Q: The target is glutaredoxin, with this sequence: MDTQQRIKQIVDENQVVLFMKGNAQFPMCGFSGRAVQVLKACGVDQFKTVNVLEDDEIRQGIKEFSNWPTIPQLYVKGEFVGGSDIMMEMYQSGELQQLFAAA

The starting design is a 93-residue minibinder: SMEELIERLIELLEEMREKLGKDPEDREDFERLIERFREALENPEERGEKLRKIFKDQGFFVDLEIEANEGNEEELLGKLLERAEEYLKEILR

Predicted structure:
């Protein structure tokens, strides 16, 4: 299975997916840690994490998949939402909470 | 001691950096985190404050809903060390 197909399968099979550096218990980058904090603050306690540090194909492939150059990346119901800064902005405006309530 | 825990954590982070930090951006992230722990190690009077800020900025304990404070820094450092050891063991499998 090629990398783009693997990524599509992951984001389609899980309602909330966070591609990050590290995992929720040991974030390896402050941006990834902030993304976890934002999800928890929105009341999302169950989400799939994918640690891109462990899989260079996914690390490079996810940037192509979303056409977004940085990690972390949040996906909800198969759709790319944004990275750490976008997640924070949407959280502060209430848009992220609305996204999870509609989902 | 907190010094011994910090020294051990730095060693684990350095090993993670060598195993996972092949992308320059990732390597820089590891180096920045390691330097922050070194600064805490080298500055005893500011150590607690520096550790609390590292824990907050990285989001290390969001899943436990525990906040670092002046009374629990060594305990949280011990927990972080356990997590680092488990994580390193997992990625080396």
């Amino acid at each position: 299975m090629d990398t783009q197909q693997r990524i599509k399968q992951i984001v389609d099979e899980n309602q909330v997916v966070l591609f990050m550096k590290g995992n929720a218990q040991f974030p390896m980058c402050g941006f990834s840690g902030r993304a976890v904090q934002v999800l928890k603050a929105c009341g999302v306690d169950q989400f799939k994490t994918v640690n891109v540090l462990e899989d260079d194909e996914i690390r490079q492939g996810i940037k192509e998949f979303s056409n977004w150059p940085t990690i972390p990346q949040l996906y909800v119901k198969g759709e790319f939402v944004g990275g750490s800064d976008i997640m924070m902005e949407m959280y502060q405006s209430g848009e992220l909470q609305q996204l999870f309530a509609a989902a | 001691s907190m010094e011994e825990l910090i020294e051990r954590l730095i060693e684990l982070l350095e090993e993670m950096r060598e195993k996972l930090g092949k992308d320059p951006e990732d390597r820089e992230d590891f180096e920045r985190l390691i330097e922050r722990f070194r600064e805490a190690l080298e500055n005893p009077e500011e150590r607690g404050e520096k550790l609390r800020k590292i824990f907050k900025d990285q989001g290390f304990f969001v899943d436990l809903e525990i906040e670092a404070n002046e009374g629990n820094e060594e305990e949280l450092l011990g927990k972080l060390l356990e997590r680092a050891e488990e994580y390193l063991k997992e990625i080396l499998r």

Where do they meet?

A: All structures and outcomes here are computed predictions, with no binding measurements behind them. The site centres on a target loop running from K21 to C29. Its F26 sits among the binder's L13, M16, F60, L80, A84 and Y87. Nearby, the target's K21 and R59 pair with acidic residues in and just before binder helix 2, while target Q37, L53 and E54 offer further contacts from helices.

Q: In the first round, how does K56T alter the way the binder recognises the target?

A: Predicted recognition is essentially unchanged. Position 56, in binder helix 3, makes no lasting contact as lysine or threonine. Binder D23 stops resting against target R59, at no apparent cost. The starting design remains the current lead, on which the next substitution is made.

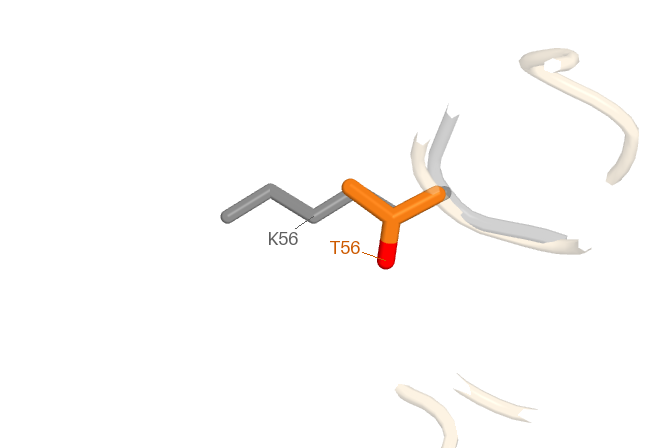
K56T, with no target residue near enough to draw; close-ups show the old side chain in gray, the new in orange and target residues in blue. Only one of the repeated predictions is pictured each time, with dashes for its possible hydrogen bonds; a bond that most other predictions lack is treated as absent in the text.

Q: Does Y87F push affinity up or down?

A: Up, according to the prediction. The tyrosine in binder helix 5 lies against target F26 and hydrogen-bonds to N51. Phenylalanine gives up that bond but nestles against the target's G22, F26, M28 and N51. Removing the hydroxyl seems to let the ring fit more snugly, outweighing both the bond and a lost contact between binder F30 and target L53. Y87F is carried forward.

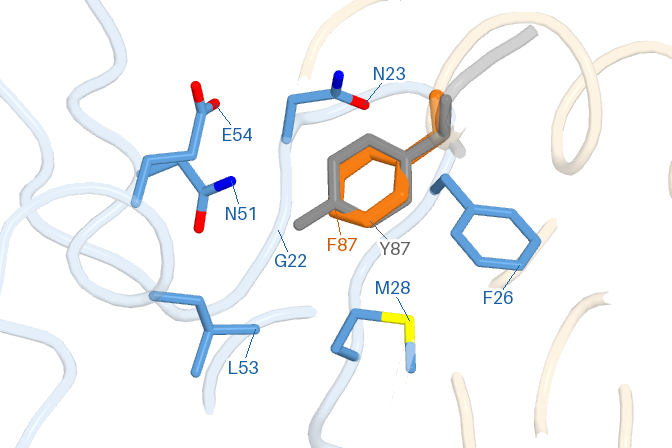
Y87F with target G22, N23, F26, M28, N51, L53 and E54.

Q: With R83P, would the binder hold the target more firmly?

A: No, a looser hold is predicted. The arginine in binder helix 5 leans on target Q25 and hydrogen-bonds to its backbone. Proline keeps the contact but cannot donate that bond, and it tends to distort helices. Binder D63 gains contacts with target A24 and K40, but binder E90 comes close to the like-charged target E54. The missing bond, helix strain and repulsion could each contribute. R83 stays.

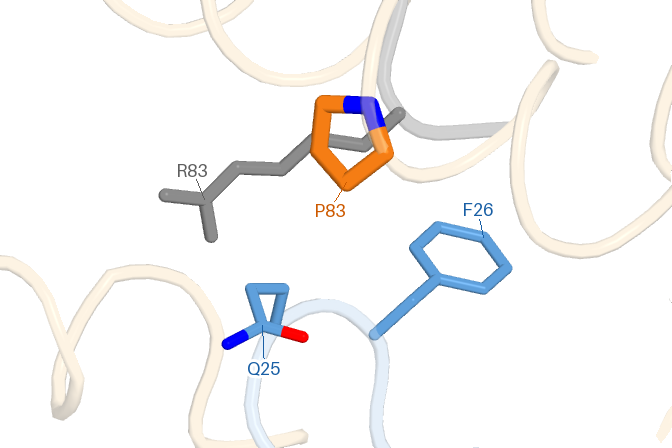
R83P with target Q25 and F26.

Q: Would D29E hurt how the binder sticks?

A: No, it is predicted to help. Either acid at this helix 2 position forms a salt bridge with target K21. Binder L20 gains contact with target E54, while binder D23 loses its salt bridge to target R59, and binder E25 loses those to K21 and R59. The longer glutamate may reach the lysine more comfortably, but the contacts do not clearly explain the gain. D29E joins the current lead.

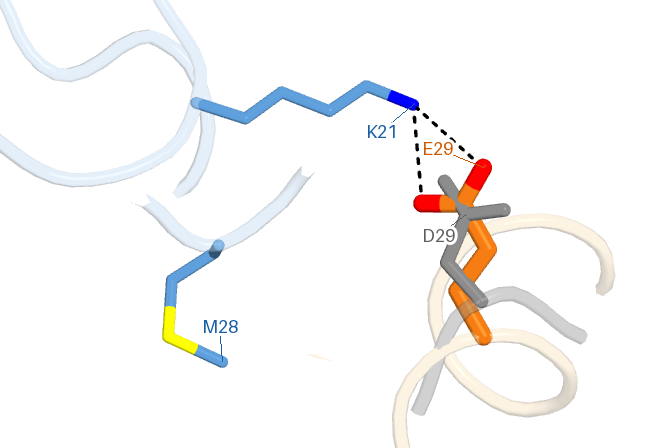
D29E with target K21 and M28.

Q: Is L80W worth making?

A: Probably not; binding is predicted to fall sharply. The leucine in binder helix 5 helps enclose target F26, whereas tryptophan finds no stable contact with the target. Binder L13 also loses F26, and binder V62 and R83 no longer lie against target V36 and Q25, respectively. The large indole probably crowds the pocket that F26 occupies, so being hydrophobic is not enough. L80 stays.

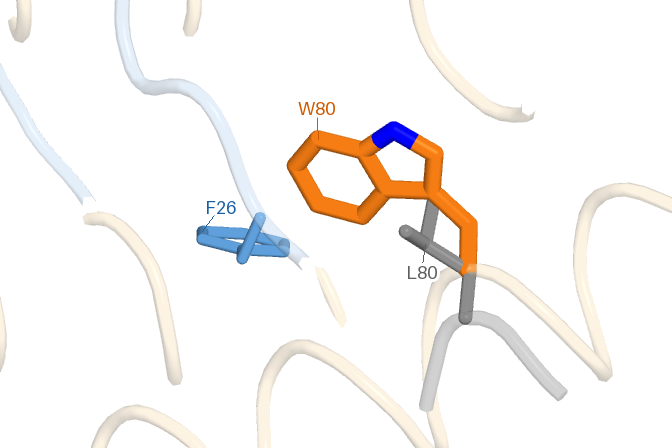
L80W with target F26.

Q: Does E15K + N69Y confer improved recognition?

A: Yes, modelled recognition improves. Neither position 15 in binder helix 1 nor 69 in helix 4 touches the target consistently, before or after. Elsewhere, the backbone of binder G59 gains a hydrogen bond to target Q37, while binder V62 loses target V36 and binder R83 loses its bond to the target's Q25 backbone. The benefit looks indirect and cannot be assigned to either substitution alone. Both are carried forward.

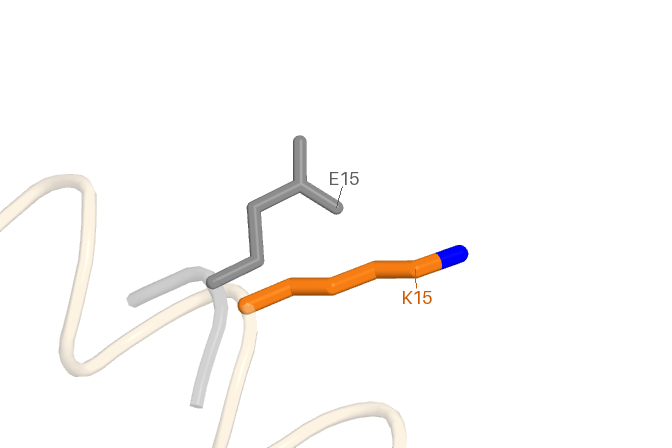
E15K, with no target residue near enough to draw.

Q: How does V62S alter recognition?

A: It is predicted to improve. Valine in this binder loop only grazes target Q37. With serine there, the residue hydrogen-bonds to Q37 through its backbone. Since the bond comes from the main chain, a plausible reading is that a smaller, unbranched side chain lets the loop settle against the glutamine. V62S enters the current lead.

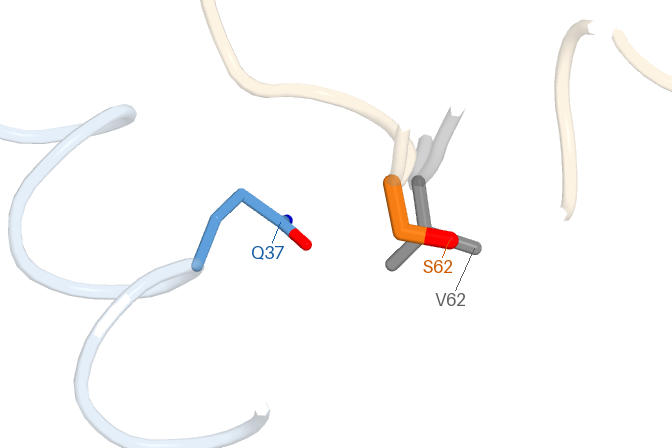
V62S with target Q37.

Q: Which way does D26N move affinity?

A: Down, in the prediction. The aspartate in binder helix 2 forms salt bridges with target K21 and R59 and rests against L53. Asparagine is similar in size but neutral, and it manages only a hydrogen bond to R59. Binder D23 and E25 regain salt bridges to target R59 without making up the loss, which suggests that the placement of the negative charge matters. D26 stays.

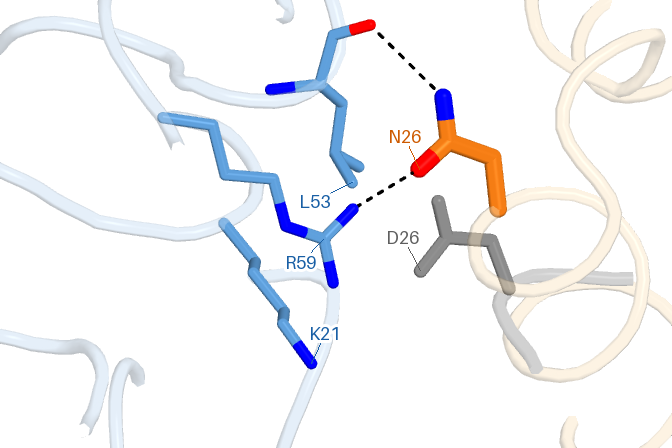
D26N with target K21, L53 and R59.

Q: Would D57L + G59T give a firmer hold?

A: No, a much weaker one is predicted. Position 57, in binder helix 3, just brushes target G30 either way. In the following loop, threonine 59 bonds to the backbone of target G30 and contacts G33, R34 and Q37. But the backbone bonds from binder 59 and S62 to target Q37 disappear, as does the bond from binder Q58 to the target's P27 backbone. Adding a side chain in place of glycine may displace the loop, though this round does not separate the two substitutions. Neither is kept.

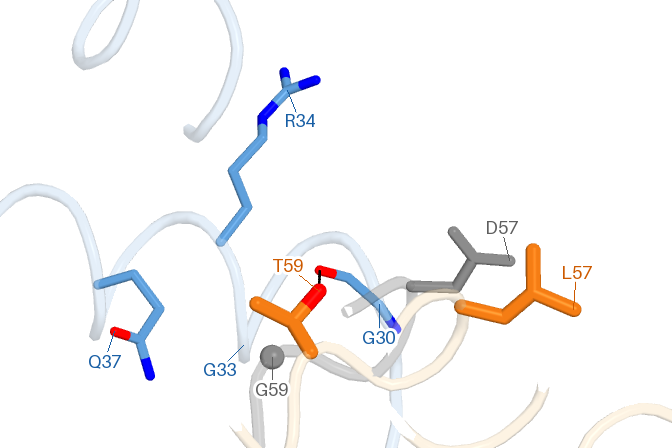
D57L + G59T with target G30, G33, R34 and Q37.

Q: Would E90Y hurt binding?

A: No, little effect is expected. The glutamate in binder helix 5 hydrogen-bonds to target N23. Tyrosine drops that bond and skims target E54, while binder M16 picks up target M28. These changes may offset each other, or may simply matter little. The current lead keeps E90.

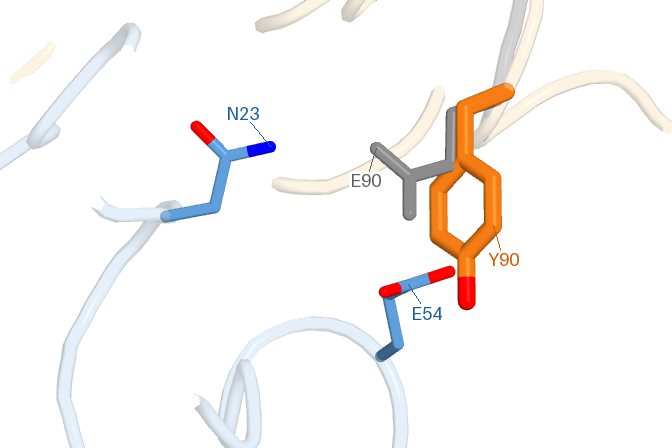
E90Y with target N23 and E54.

Q: What about F30L + G59R? Worth it?

A: Probably not; a large fall in binding is predicted. In the current lead, F30 in binder helix 2 sits against target M28, and the binder's G59 backbone bonds to target Q37. The variant cannot be placed reliably on the target, so its contacts are unknown. Arginine may be too bulky for the loop, or leucine may cover M28 less well. This round and the earlier one replacing G59 both fare badly, but each includes another substitution. The pair is dropped.

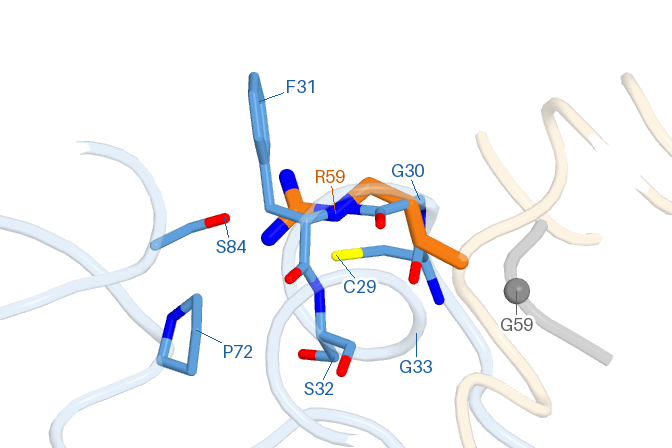
G59R, with the variant laid onto the earlier design's pose, beside target C29, G30, F31, S32, G33, P72 and S84.

Q: Does R83Q + I91V improve recognition?

A: No, computed recognition is about the same. Both lie in binder helix 5. Glutamine 83 keeps the contact with target Q25 and adds a hydrogen bond to its backbone, which arginine no longer makes in the current lead. Isoleucine 91 rests on target E54, whereas the shorter valine scarcely reaches N51 and E54. A gain and a loss may cancel, or both may be unimportant. Neither is carried forward.

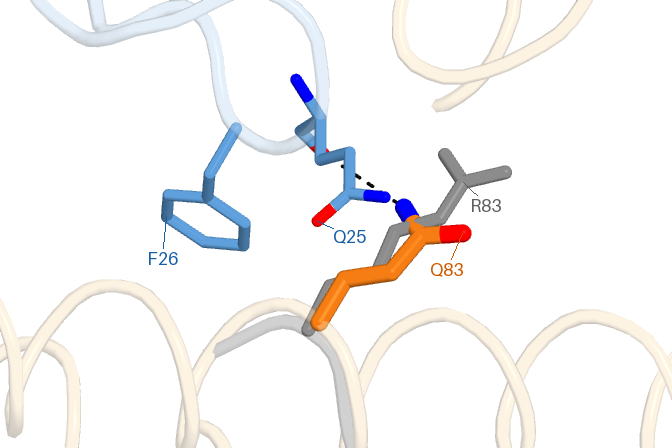
R83Q with target Q25 and F26.

Q: How does I91L change the way the binder recognises the target?

A: It makes no clear predicted difference. Leucine lies against target E54 as isoleucine does, in keeping with their similar size and chemistry. Binder M16 and L20 gain target M28, and binder F30 regains target L53, while binder E90 loses its bond to target N23. Added contacts do not necessarily make a better design. I91 stays.

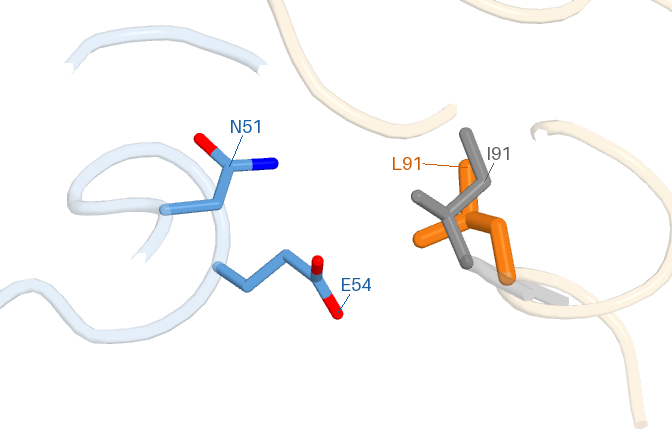
I91L with target N51 and E54.

Q: And does I91K push affinity up or down?

A: Neither direction, the prediction suggests. Lysine keeps the contact with target E54 and adds a salt bridge to it. The contacts with target M28 and L53 seen with I91L appear again. However, binder L20 loses target E54, binder F87 loses target G22, and binder Q58 loses its bond to the target's M28 backbone. Charged groups must shed water to pair, which may also limit the bridge's value. The current lead is unchanged.

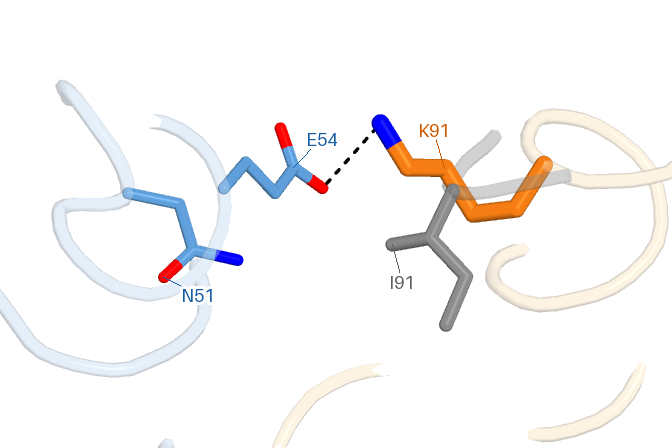
I91K with target N51 and E54.

Q: Would the binder hold on more firmly with F61W?

A: No, it is expected to hold about as firmly as before. Either aromatic ring in this binder loop makes only glancing contact with target Q37. Binder R83 recovers its bond to the target's Q25 backbone without evident benefit. There appears to be room for tryptophan here, but little for it to grip. F61 stays.

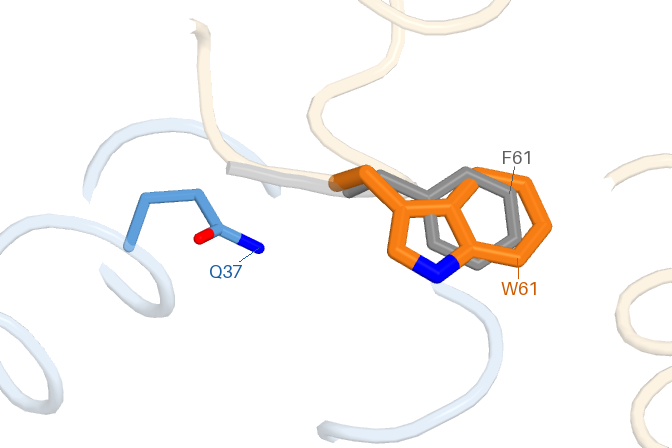
F61W with target Q37.

Q: Would E25K hurt how the binder sticks?

A: No, no real effect is predicted. Although E25 in binder helix 2 pairs with target K21 and R59 in earlier designs, it has no persistent contact in the current lead, and neither does lysine. That probably explains why reversing this charge is tolerated while neutralising the neighbouring D26 is not. E25 stays.

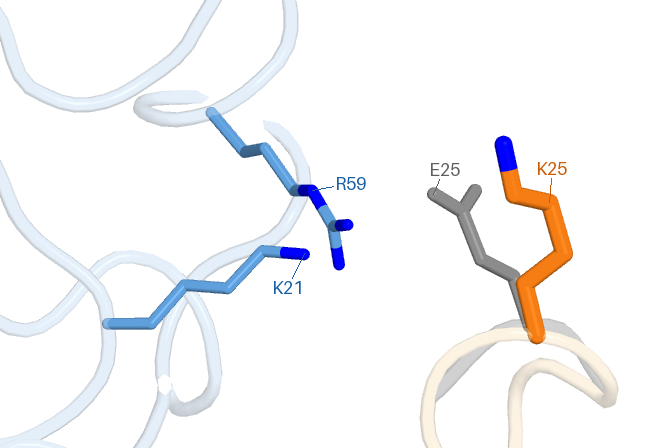
E25K with target K21 and R59.

Q: Which design comes out best overall?

A: The one carrying E15K + D29E + V62S + N69Y + Y87F. It is predicted to bind far better than the starting design, and its interface is modelled with confidence. Its sequence is: SMEELIERLIELLEKMREKLGKDPEDREEFERLIERFREALENPEERGEKLRKIFKDQGFFSDLEIEAYEGNEEELLGKLLERAEEFLKEILR

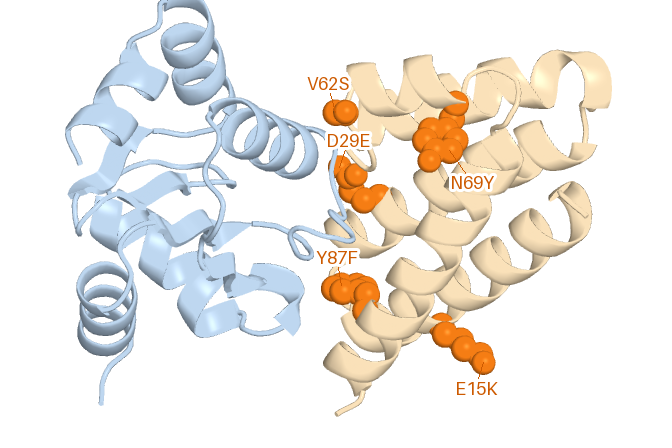
The whole final complex, with the target in pale blue, the binder in pale orange and side chains that differ from the start as orange spheres.

Q: So what does this target want from a binder?

A: The predictions favor a close-fitting hydrophobic pocket around target F26, built from binder L9, L13, M16, F60, L80, A84 and F87, with binder F30 covering target M28. Phenylalanine suits position 87 better than tyrosine, and leucine suits 80 far better than tryptophan.

Facing target K21 and R59, they favor a negative charge at binder 26. They also prefer glutamate to aspartate at 29, and K15 with Y69 as a pair, though none of these makes a steady contact in the final complex. Beside target Q37, they favor small residues, binder G59 and S62, that bond through their backbones, while binder Q58 bonds to the backbone of target P27 and M28.

Binder positions 25, 56, 61, 90 and 91 tolerate the substitutions tried without predicted gain. The things to avoid are excess bulk at 80, proline at 83, loss of the charge at 26 and, probably, a larger residue in place of G59.